A phenylalanine on a loop of the target, a DJ-1/PfpI domain-containing protein from Sordariomycetes, marked the site where a 72-residue minibinder sat. Several binder side chains gathered around its ring, while others lay against a largely hydrophobic helix of the target. All structures and binding outcomes described here came from computation rather than experiment.

Target sequence: MASSPALPKKLRIAVLMEAVQATDIMGIDILNGLRNPPPEMADGLAALGPAMAEVGATLAKYQDDMIDIEWFYVASSLEPAHFFLSFKWLPNCTYETCPRDLDIVILGGNMPTWRPAEADRFIKEAFPKTRFWLTTCTGSVWLASAGVLDGKQATTNRAFRPVAKLLHPNVEWVDQRWVVQEKLWEGEGGTGEVWLAAGAIAGFDMIAQFCLQKFNPDHLRDLSFMGLDYYPERAMGQYYEQ

Starting binder: DEKKTLRTDFGEIILSKTAYDFLKENRKTLDAADPNFIDILQKNGVTDPEDIAKVAFVAFKQKQYGMRLEFD

Folding the sequences together gives this model.
């Protein structure tokens, strides 16, 4: 089946990270590496020396590939929220106010049976209207709890997969570092996809592969991956076994 | 079944008394990755899938982070 058309240059992306392990959503930095830099930053690089001038030239090389992102950092309220056993962060919208017709939703893992009623409603309403969904760890169990994965293959944190099978027997839980499944999408001209990763590092590798499929891979390698010191060809890949 | 509140670094987790007591007695040896994990819980009377998921979460996070548990 042909892949979906390229994503628009202006993306609207929600991150559901309330009580989430912070490493589960670190793949957002891959996407940020593709953004237009502030003009003052780009103009000032040459003044910092030859290595930074080379970065400026690389930015100019990919000027037509640059994206803009409107981020939605979603929680139950606008009060400071927590990562799991970690620092607070400032939400910029709530599950009730977050748009449902997004380009991407990124969802990390928390306690699988805990979810605010408003988060569950958001997922049910947004799933058919948002084209791409990327989950890490037990984030896939949140989706399963909303009923949107019935009849699909999925995965989750390896230690949690037997419990996921018990909680959601209508989902086919497989032992892979990530799974990709097509989904219905109400938007025009294509299908949606849901990408579901096991652990945090599998989630990072998965988001890197999503980006390699949806954006210019040379842009990713020269700027985003370079800045992260990330080498996708040296990552483990989609499967635990060779 | 009577409900009990387990306090953790993550927050409060509401469990049946059976699941709560099981955790209190077994928390140091419990392993969510054990292939027999669900069998062990069910044989000890922890049969509600929601309770099993909560116990598994606690067991996993204790191993990963050393999450503190406070029993009344």
């Amino acid at each position: 089946m042909a892949s979906s058309p390229a994503l628009p240059k202006k993306l609207r992306i929600a991150v559901l990270m309330e009580a989430v392990q912070a490493t589960d959503i670190m793949g957002i930095d891959i996407l940020n590496g593709l953004r237009n830099p502030p003009p003052e930053m780009a103009d000032g690089l040459a003044a910092l020396g030859p290595a930074m001038a080379e970065v400026g030239a690389t930015l100019a090389k990919y000027q037509d590939d640059m994206i803009d992102i409107e981020w939605f950092y979603v929680a139950s309220s606008l009060e400071p929220a927590h990562f799991f056993l970690s620092f607070k962060w400032l939400p910029n919208c709530t599950y009730e106010t977050c748009p449902r017709d997004l380009d991407i939703v990124i969802l990390g893992g928390n306690m699988p049976t805990w979810r605010p009623a408003e988060a569950d409603r958001f997922i049910k309403e947004a799933f058919p209207k948002t084209r791409f969904w990327l989950t890490t760890c037990t984030g896939s169990v949140w989706l399963a709890s909303a009923g949107v994965l019935d009849g699909k293959q999925a995965t989750t944190n390896r230690a949690f997969r037997p419990v996921a099978k018990l909680l959601h027997p209508n989902v086919e839980w497989v032992d892979q570092r990530w799974v990709v499944q097509e989904k219905l999408w109400e938007g025009e001209g294509g299908t949606g996809e849901v990408w579901l990763a096991a652990g945090a590092i599998a989630g990072f590798d998965m988001i890197a592969q999503f980006c390699l499929q949806k954006f210019n891979p040379d842009h990713l390698r020269d700027l985003s991956f370079m800045g992260l010191d990330y080498y996708p060809e040296r990552a483990m890949g989609q499967y635990y076994e060779q | 079944d009577e409900k009990k509140t387990l306090r953790t670094d993550f927050g409060e987790i509401i469990l049946s008394k059976t699941a709560y007591d099981f955790l209190k007695e077994n928390r140091k040896t419990l392993d969510a990755a054990d292939p027999n994990f669900i069998d062990i819980l069910q044989k000890n009377g922890v049969t509600d899938p929601e309770d099993i998921a909560k116990v598994a979460f606690v067991a996993f996070k204790q191993k990963q982070y050393g999450m503190r548990l406070e029993f009344d």

That phenylalanine, F84, shared the target's loop surface with A19, Q21, L85 and M111, and the helical patch ran from A159 to L167. The binder's third helix spanned both areas, with K61, Q64 and Y65 hydrogen bonding to target Q21. Binder F10 and I13 added contacts on the loop side, and I38 on the helical side. Each step introduced mutations into the template, meaning the best design so far, and was judged against it.

## Step 1: Two positions in the third helix

A56N+Y65F was predicted to be advantageous. Binder A56 had only grazed target F160 and V163, whereas the longer asparagine rested against both. Removing the hydroxyl of binder Y65 cost a hydrogen bond to target Q21, but the ring stayed against Q21, F84 and L85. Target F160 also traded contact with binder F57 for A53. Fuller coverage of the helical patch may explain the gain, though neither mutation was tested alone. Both entered the template.

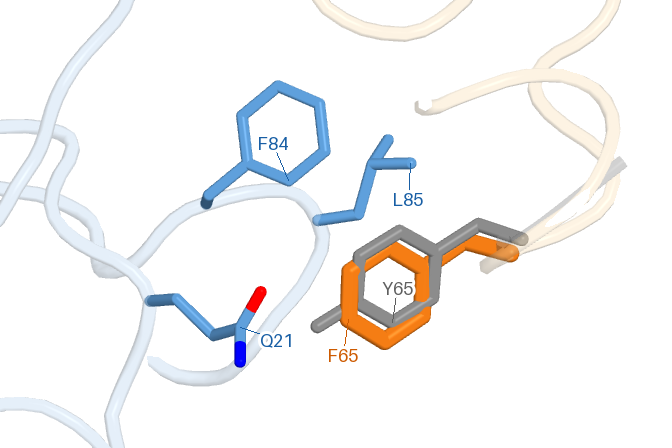
Binder Y65F, with the old side chain in gray, the new one in orange, and target Q21, F84 and L85 in blue. Dashes in these pictures mark polar contacts in a single prediction; the text counts only contacts that most of the models share.

## Step 2: Positions 28 and 50

With K28R+E50N, the design was predicted to bind better, and it became the template. Binder position 28, in the first helix, had no lasting target contact with either side chain. Position 50, in the third, brushed target L167 before and after. The pair removed a negative charge, but the contacts did not explain the improvement.

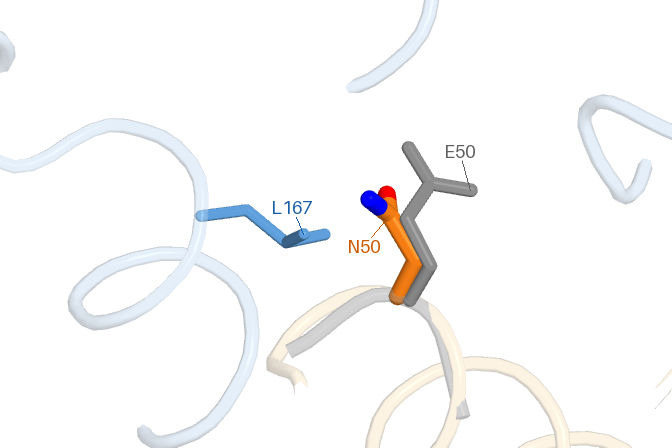
Binder E50N beside target L167.

## Step 3: Adding and removing a lysine

N36K+K54S was predicted to be damaging and was dropped. Binder loop position 36 stayed clear of the target. In the third helix, K54 had skimmed target T113, and serine formed a hydrogen bond to it. Such a bond need not be a net gain, since polar groups must give up water to make it.

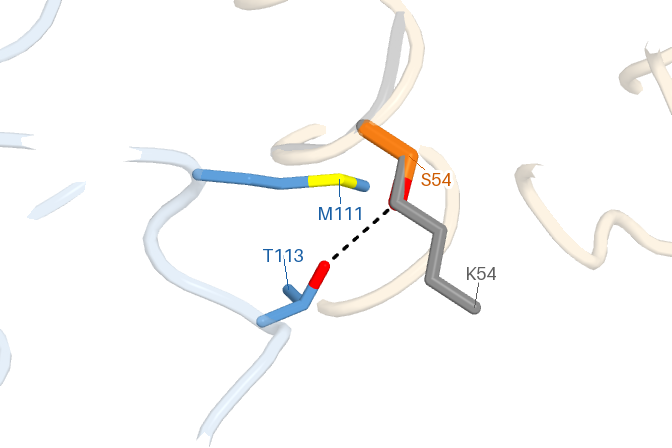
Binder K54S with target M111 and T113.

## Step 4: Positions 10 and 50

The design carrying F10Y+N50A was predicted to bind worse, so the template stood. Binder F10, in a loop, had nestled among target A19, F84 and L85, and tyrosine lost A19. Binder A50 made only glancing contact with target T113 and L167. A hydroxyl may have suited the nonpolar surroundings of position 10 poorly, although either mutation could have been responsible.

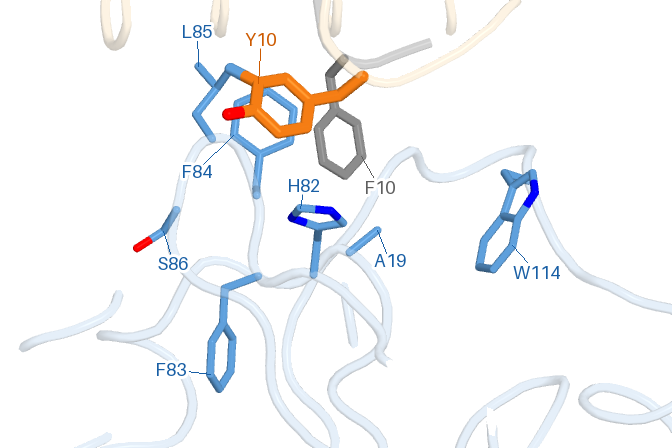
Binder F10Y among target residues including A19, F84 and L85.

## Step 5: Two helical lysines

Binding was predicted to worsen with K54S+K63R, which was set aside. Binder S54 again hydrogen bonded to target T113, while position 63 remained off the interface. Elsewhere, binder F10 gained target M111 and binder F60 lost target N157. Both serine designs had now fallen behind, suggesting that the bond did not make up for lysine's charge or its greater tendency to form a helix.

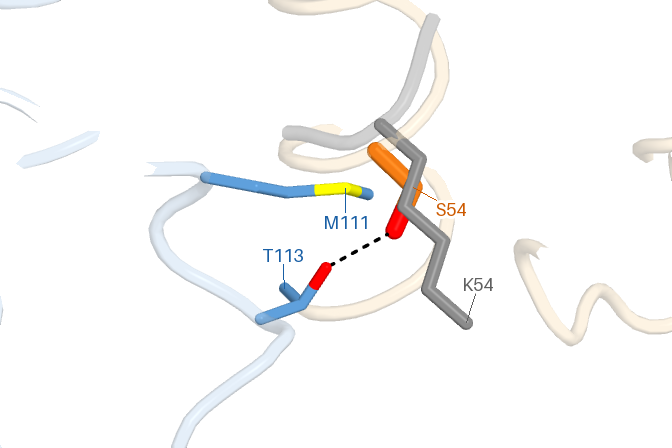
Binder K54S near target M111 and T113.

## Step 6: Positions 12 and 52

E12Q+I52L was predicted to be damaging and was not kept. Binder position 12, in the second strand, made no persistent target contact either way. In the third helix, I52 had sat firmly on target V163, but leucine only grazed V163 and L166. Binder P49 also shifted from target L166 to L167. Leucine and isoleucine are the same size, so the position of the branch may have mattered.

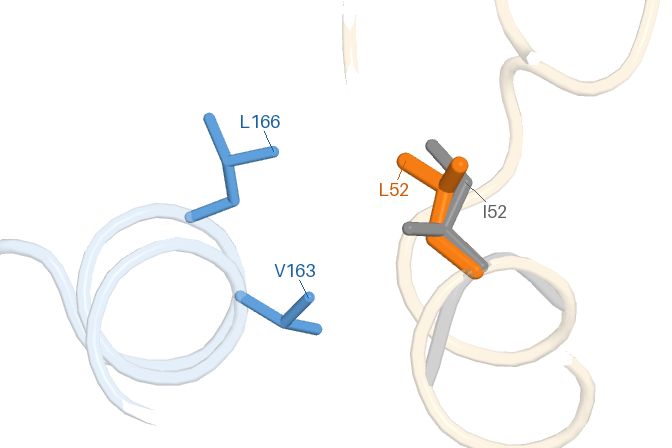
Binder I52L with target V163 and L166.

## Step 7: Neighbors at 60 and 61

For F60Y+K61H, the prediction was worse binding, leaving the template in place. Binder Y60 kept target A159 and replaced the phenylalanine's packing against N157 with a hydrogen bond. Binder H61 still met target F84 but lost the lysine's bond to Q21. Lysine can lay its carbon chain along a ring while its tip donates a hydrogen bond, a double role that the shorter histidine apparently could not fill.

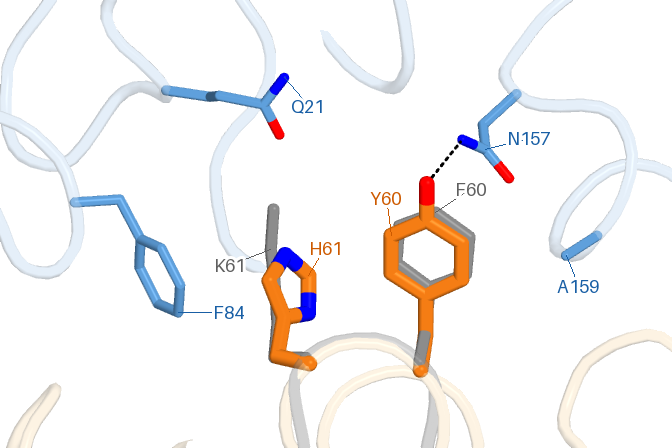
Binder F60Y+K61H with target Q21, F84, N157 and A159.

## Step 8: Tyrosines at 11 and 38

G11Y+I38Y was predicted to be severely damaging and was discarded. Where the binder's loop glycine had made no steady contact, Y11 reached target A19, F84 and M111 and hydrogen bonded to the A19 backbone. In the second helix, however, Y38 held only target P162, giving up the isoleucine's contacts with V163 and L166. Binder I52 lost V163 as well. A loosened helical patch, or strain from replacing a flexible glycine, may have outweighed the additions.

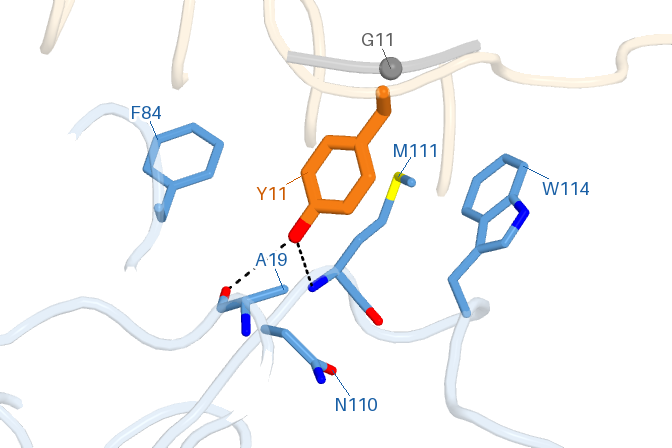
Binder G11Y with target residues including A19, F84 and M111.

## Step 9: Two ring hydroxyls

The F10Y+F60Y design was predicted to bind worse and went no further. Binder Y10 exchanged target L85 for M111, while binder Y60 kept target N157 and A159 and added a hydrogen bond to N157. Each tyrosine had already appeared in a losing pair, consistent with a cost for burying hydroxyls, though their separate effects remained unknown.

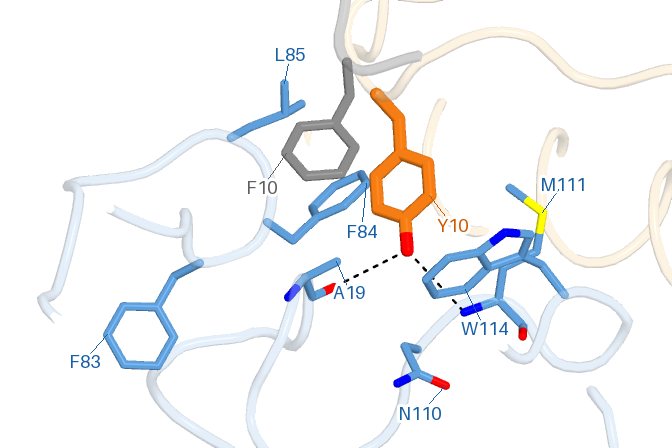
Binder F10Y with target residues including A19, F84, L85 and M111.

## Step 10: Positions 13 and 65

I13F+F65V came out as damaging in the prediction, and the template was retained. Binder position 13, in the second strand, lay against target M111 with either side chain. At binder position 65, valine kept target F84 and touched L85 but no longer reached Q21. Tyrosine and phenylalanine had both spanned Q21 and F84, so a ring's reach may have been useful there.

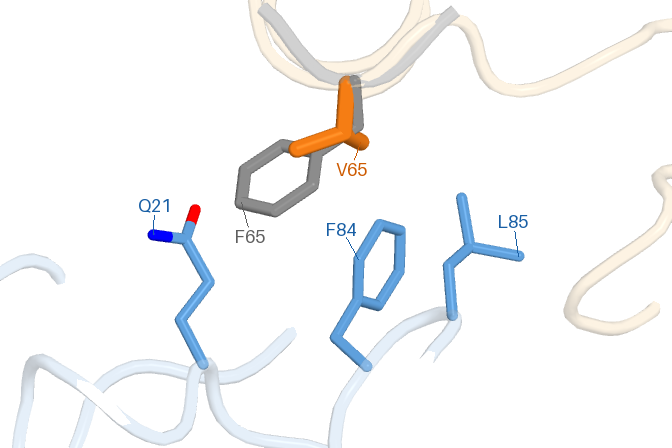
Binder F65V with target Q21, F84 and L85.

## Step 11: Positions 12 and 56

E12D+N56H was predicted to be tolerated, with binding about unchanged, and did not replace the template. Binder D12 stayed off the interface. Binder H56 preserved the asparagine's contacts with target F160 and V163 and also met A159, hydrogen bonding to its backbone. Binder F60 meanwhile lost target N157, so gains and losses may have balanced.

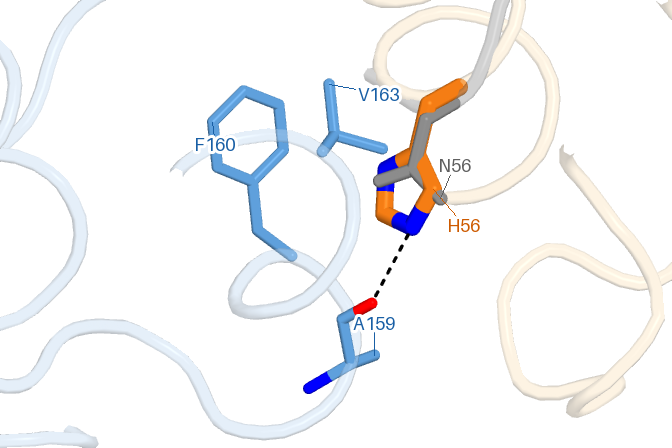
Binder N56H with target A159, F160 and V163.

## Step 12: One helical turn apart

Worse binding was predicted for N56V+F60H, and neither mutation was adopted. Binder V56 kept target F160 and V163, while binder H60 kept target A159 but traded N157 for F160. Binder I52 and A53 lost their hold on target V163 and F160, respectively. The cost may therefore have come partly from unmutated neighbors sitting differently.

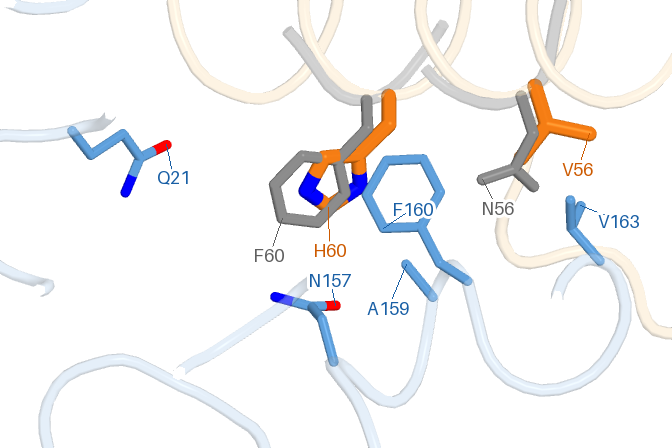
Binder N56V+F60H with target residues including N157, A159, F160 and V163.

## Step 13: Positions 9 and 57

D9E+F57Y was predicted to be damaging, so the template stayed. Binder loop residue D9 had brushed target L85, and glutamate lost that touch. Binder F57 had leaned on target M111, and tyrosine added F84 and P112. The extra contacts did not explain the decline, though the hydroxyl may have been buried without a hydrogen-bond partner.

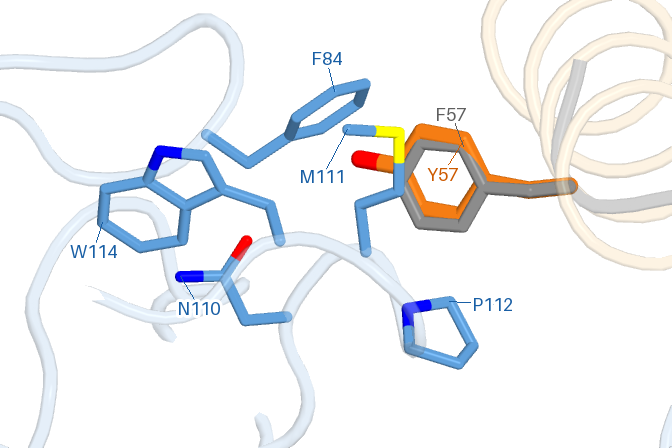
Binder F57Y with target residues including F84, M111 and P112.

## Step 14: Positions 9 and 52

With D9Y+I52L, the design was predicted to bind far worse and was rejected. Binder Y9 found no stable target contact, and L52 again only skimmed target V163 and L166. Binder P49 lost target L166, and binder M67 lost target L85. Despite gains elsewhere, looser packing on both sides of the site could account for the large drop.

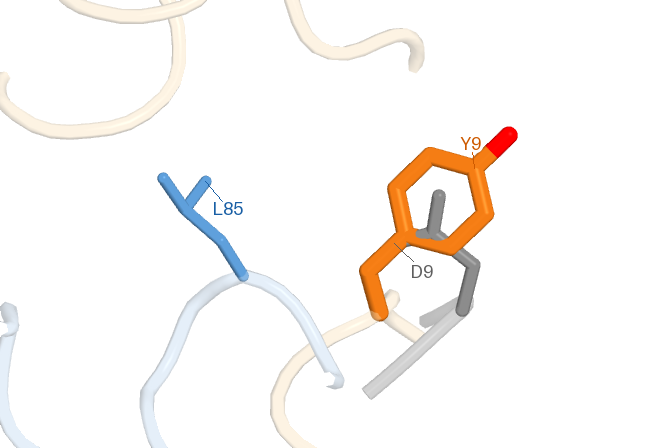
Binder D9Y with target L85.

## Step 15: Neighbors at 56 and 57

N56Y+F57L was predicted to be highly damaging and was left out. Binder Y56 added target A159 to the asparagine's contacts, and binder L57 touched target F160 as well as M111. Yet binder F10, I13 and F60 lost target A19, M111 and N157, respectively. Moving the aromatic bulk one position along the helix may have disturbed the wider fit.

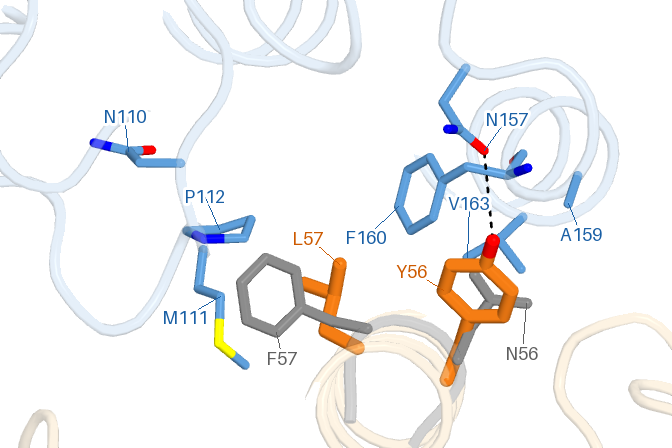
Binder N56Y+F57L with target residues including M111, A159, F160 and V163.

## Step 16: Positions 57 and 61

Much worse binding was predicted for F57Y+K61A, and the template held. Binder Y57 kept target M111 and added F84, but A61 lost both the lysine's bond to target Q21 and its contact with F84. Binder F60 also came away from target N157 and A159. The drop exceeded that of step 13, which shared F57Y, suggesting an important role for K61.

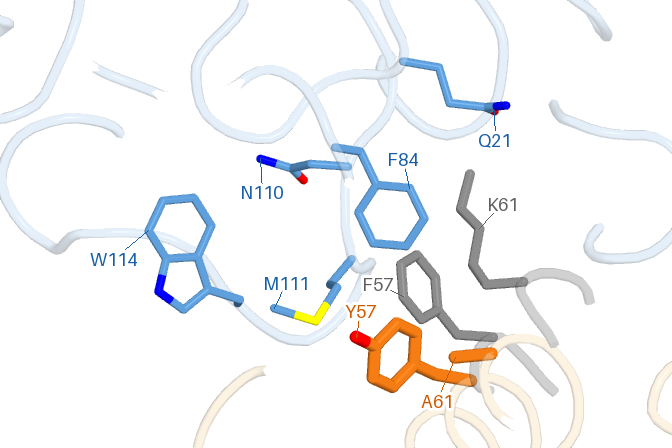
Binder F57Y+K61A with target residues including Q21, F84 and M111.

## Step 17: Enlarging two small residues

G11V+A53Y was predicted to be damaging and was not carried forward. Binder V11 gained target M111 as binder I13 lost it. In the third helix, A53 had met only target F160, whereas tyrosine also reached P112, V141, V163 and L167. The broader contact did not account for the result, which may have reflected crowding or loop strain.

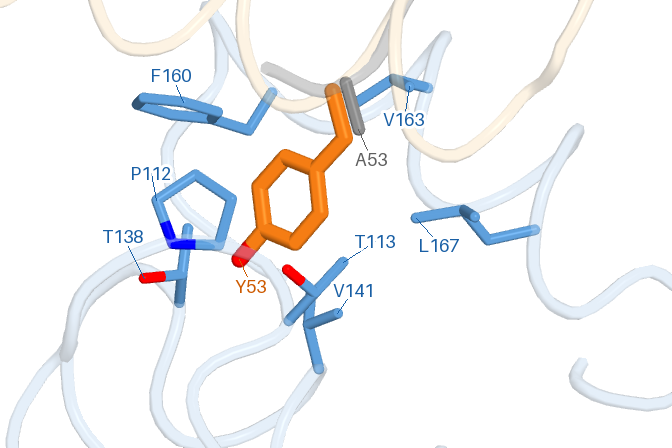
Binder A53Y with target residues including P112, V141, F160, V163 and L167.

## Step 18: A tryptophan and a tyrosine

The D9W+F57Y design was predicted to bind far worse and was dropped. Binder W9 settled against target L85, which aspartate had only brushed, and binder Y57 added target N110 and P112 to M111. Binder F10 lost target A19. Both designs with an aromatic at position 9 fared worse than the one with glutamate, hinting that this loop preferred an acidic residue.

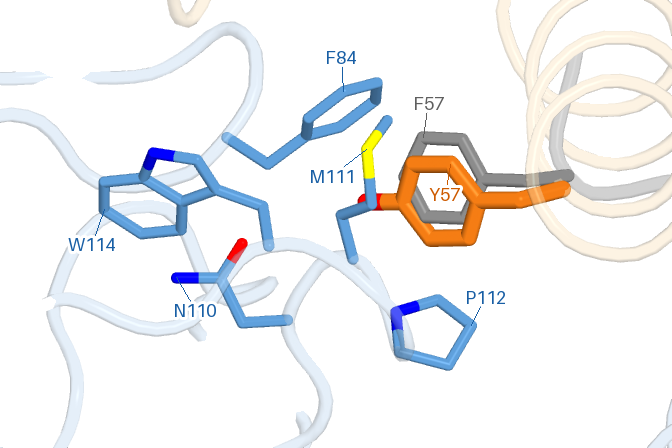
Binder F57Y with target residues including N110, M111 and P112.

## The resulting design

The best design was the template from step 2, carrying K28R+E50N+A56N+Y65F. It was predicted to bind far better than the starting binder, and its interface was modelled with confidence.

Final binder: DEKKTLRTDFGEIILSKTAYDFLKENRRTLDAADPNFIDILQKNGVTDPNDIAKVNFVAFKQKQFGMRLEFD

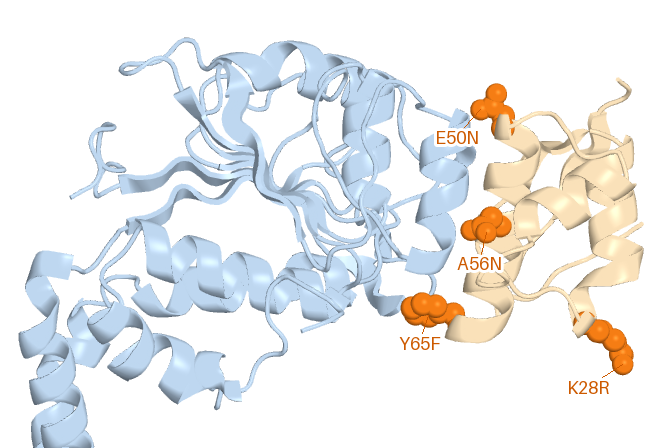
The final complex, with the target in pale blue, the binder in pale orange and the side chains of K28R+E50N+A56N+Y65F as orange spheres.

Because mutations came in pairs, preferences at single positions remained inferences. On the target's loops, the predictions favored binder phenylalanines at 10 and 65 around target F84, binder I13 and F57 against target M111, and a lysine at 61 that both touched F84 and hydrogen bonded to target Q21. On the target's helical side, they favored branched hydrophobic binder residues I38 and I52 at target V163, flanked by P49 and a small A53. They also favored asparagine or histidine at binder position 56 over target F160 and V163, and binder F60 beside target N157 and A159.

The predictions disfavored designs that added ring hydroxyls at binder positions 10, 57 or 60, shortened K54 or K61, swapped I52 for leucine, or put bulky residues at 9, 11, 38 or 53. Extra contacts and hydrogen bonds were often not enough: what the predictions favored was a close, mostly hydrophobic fit across both parts of the site, with the lysine's bond to target Q21 intact.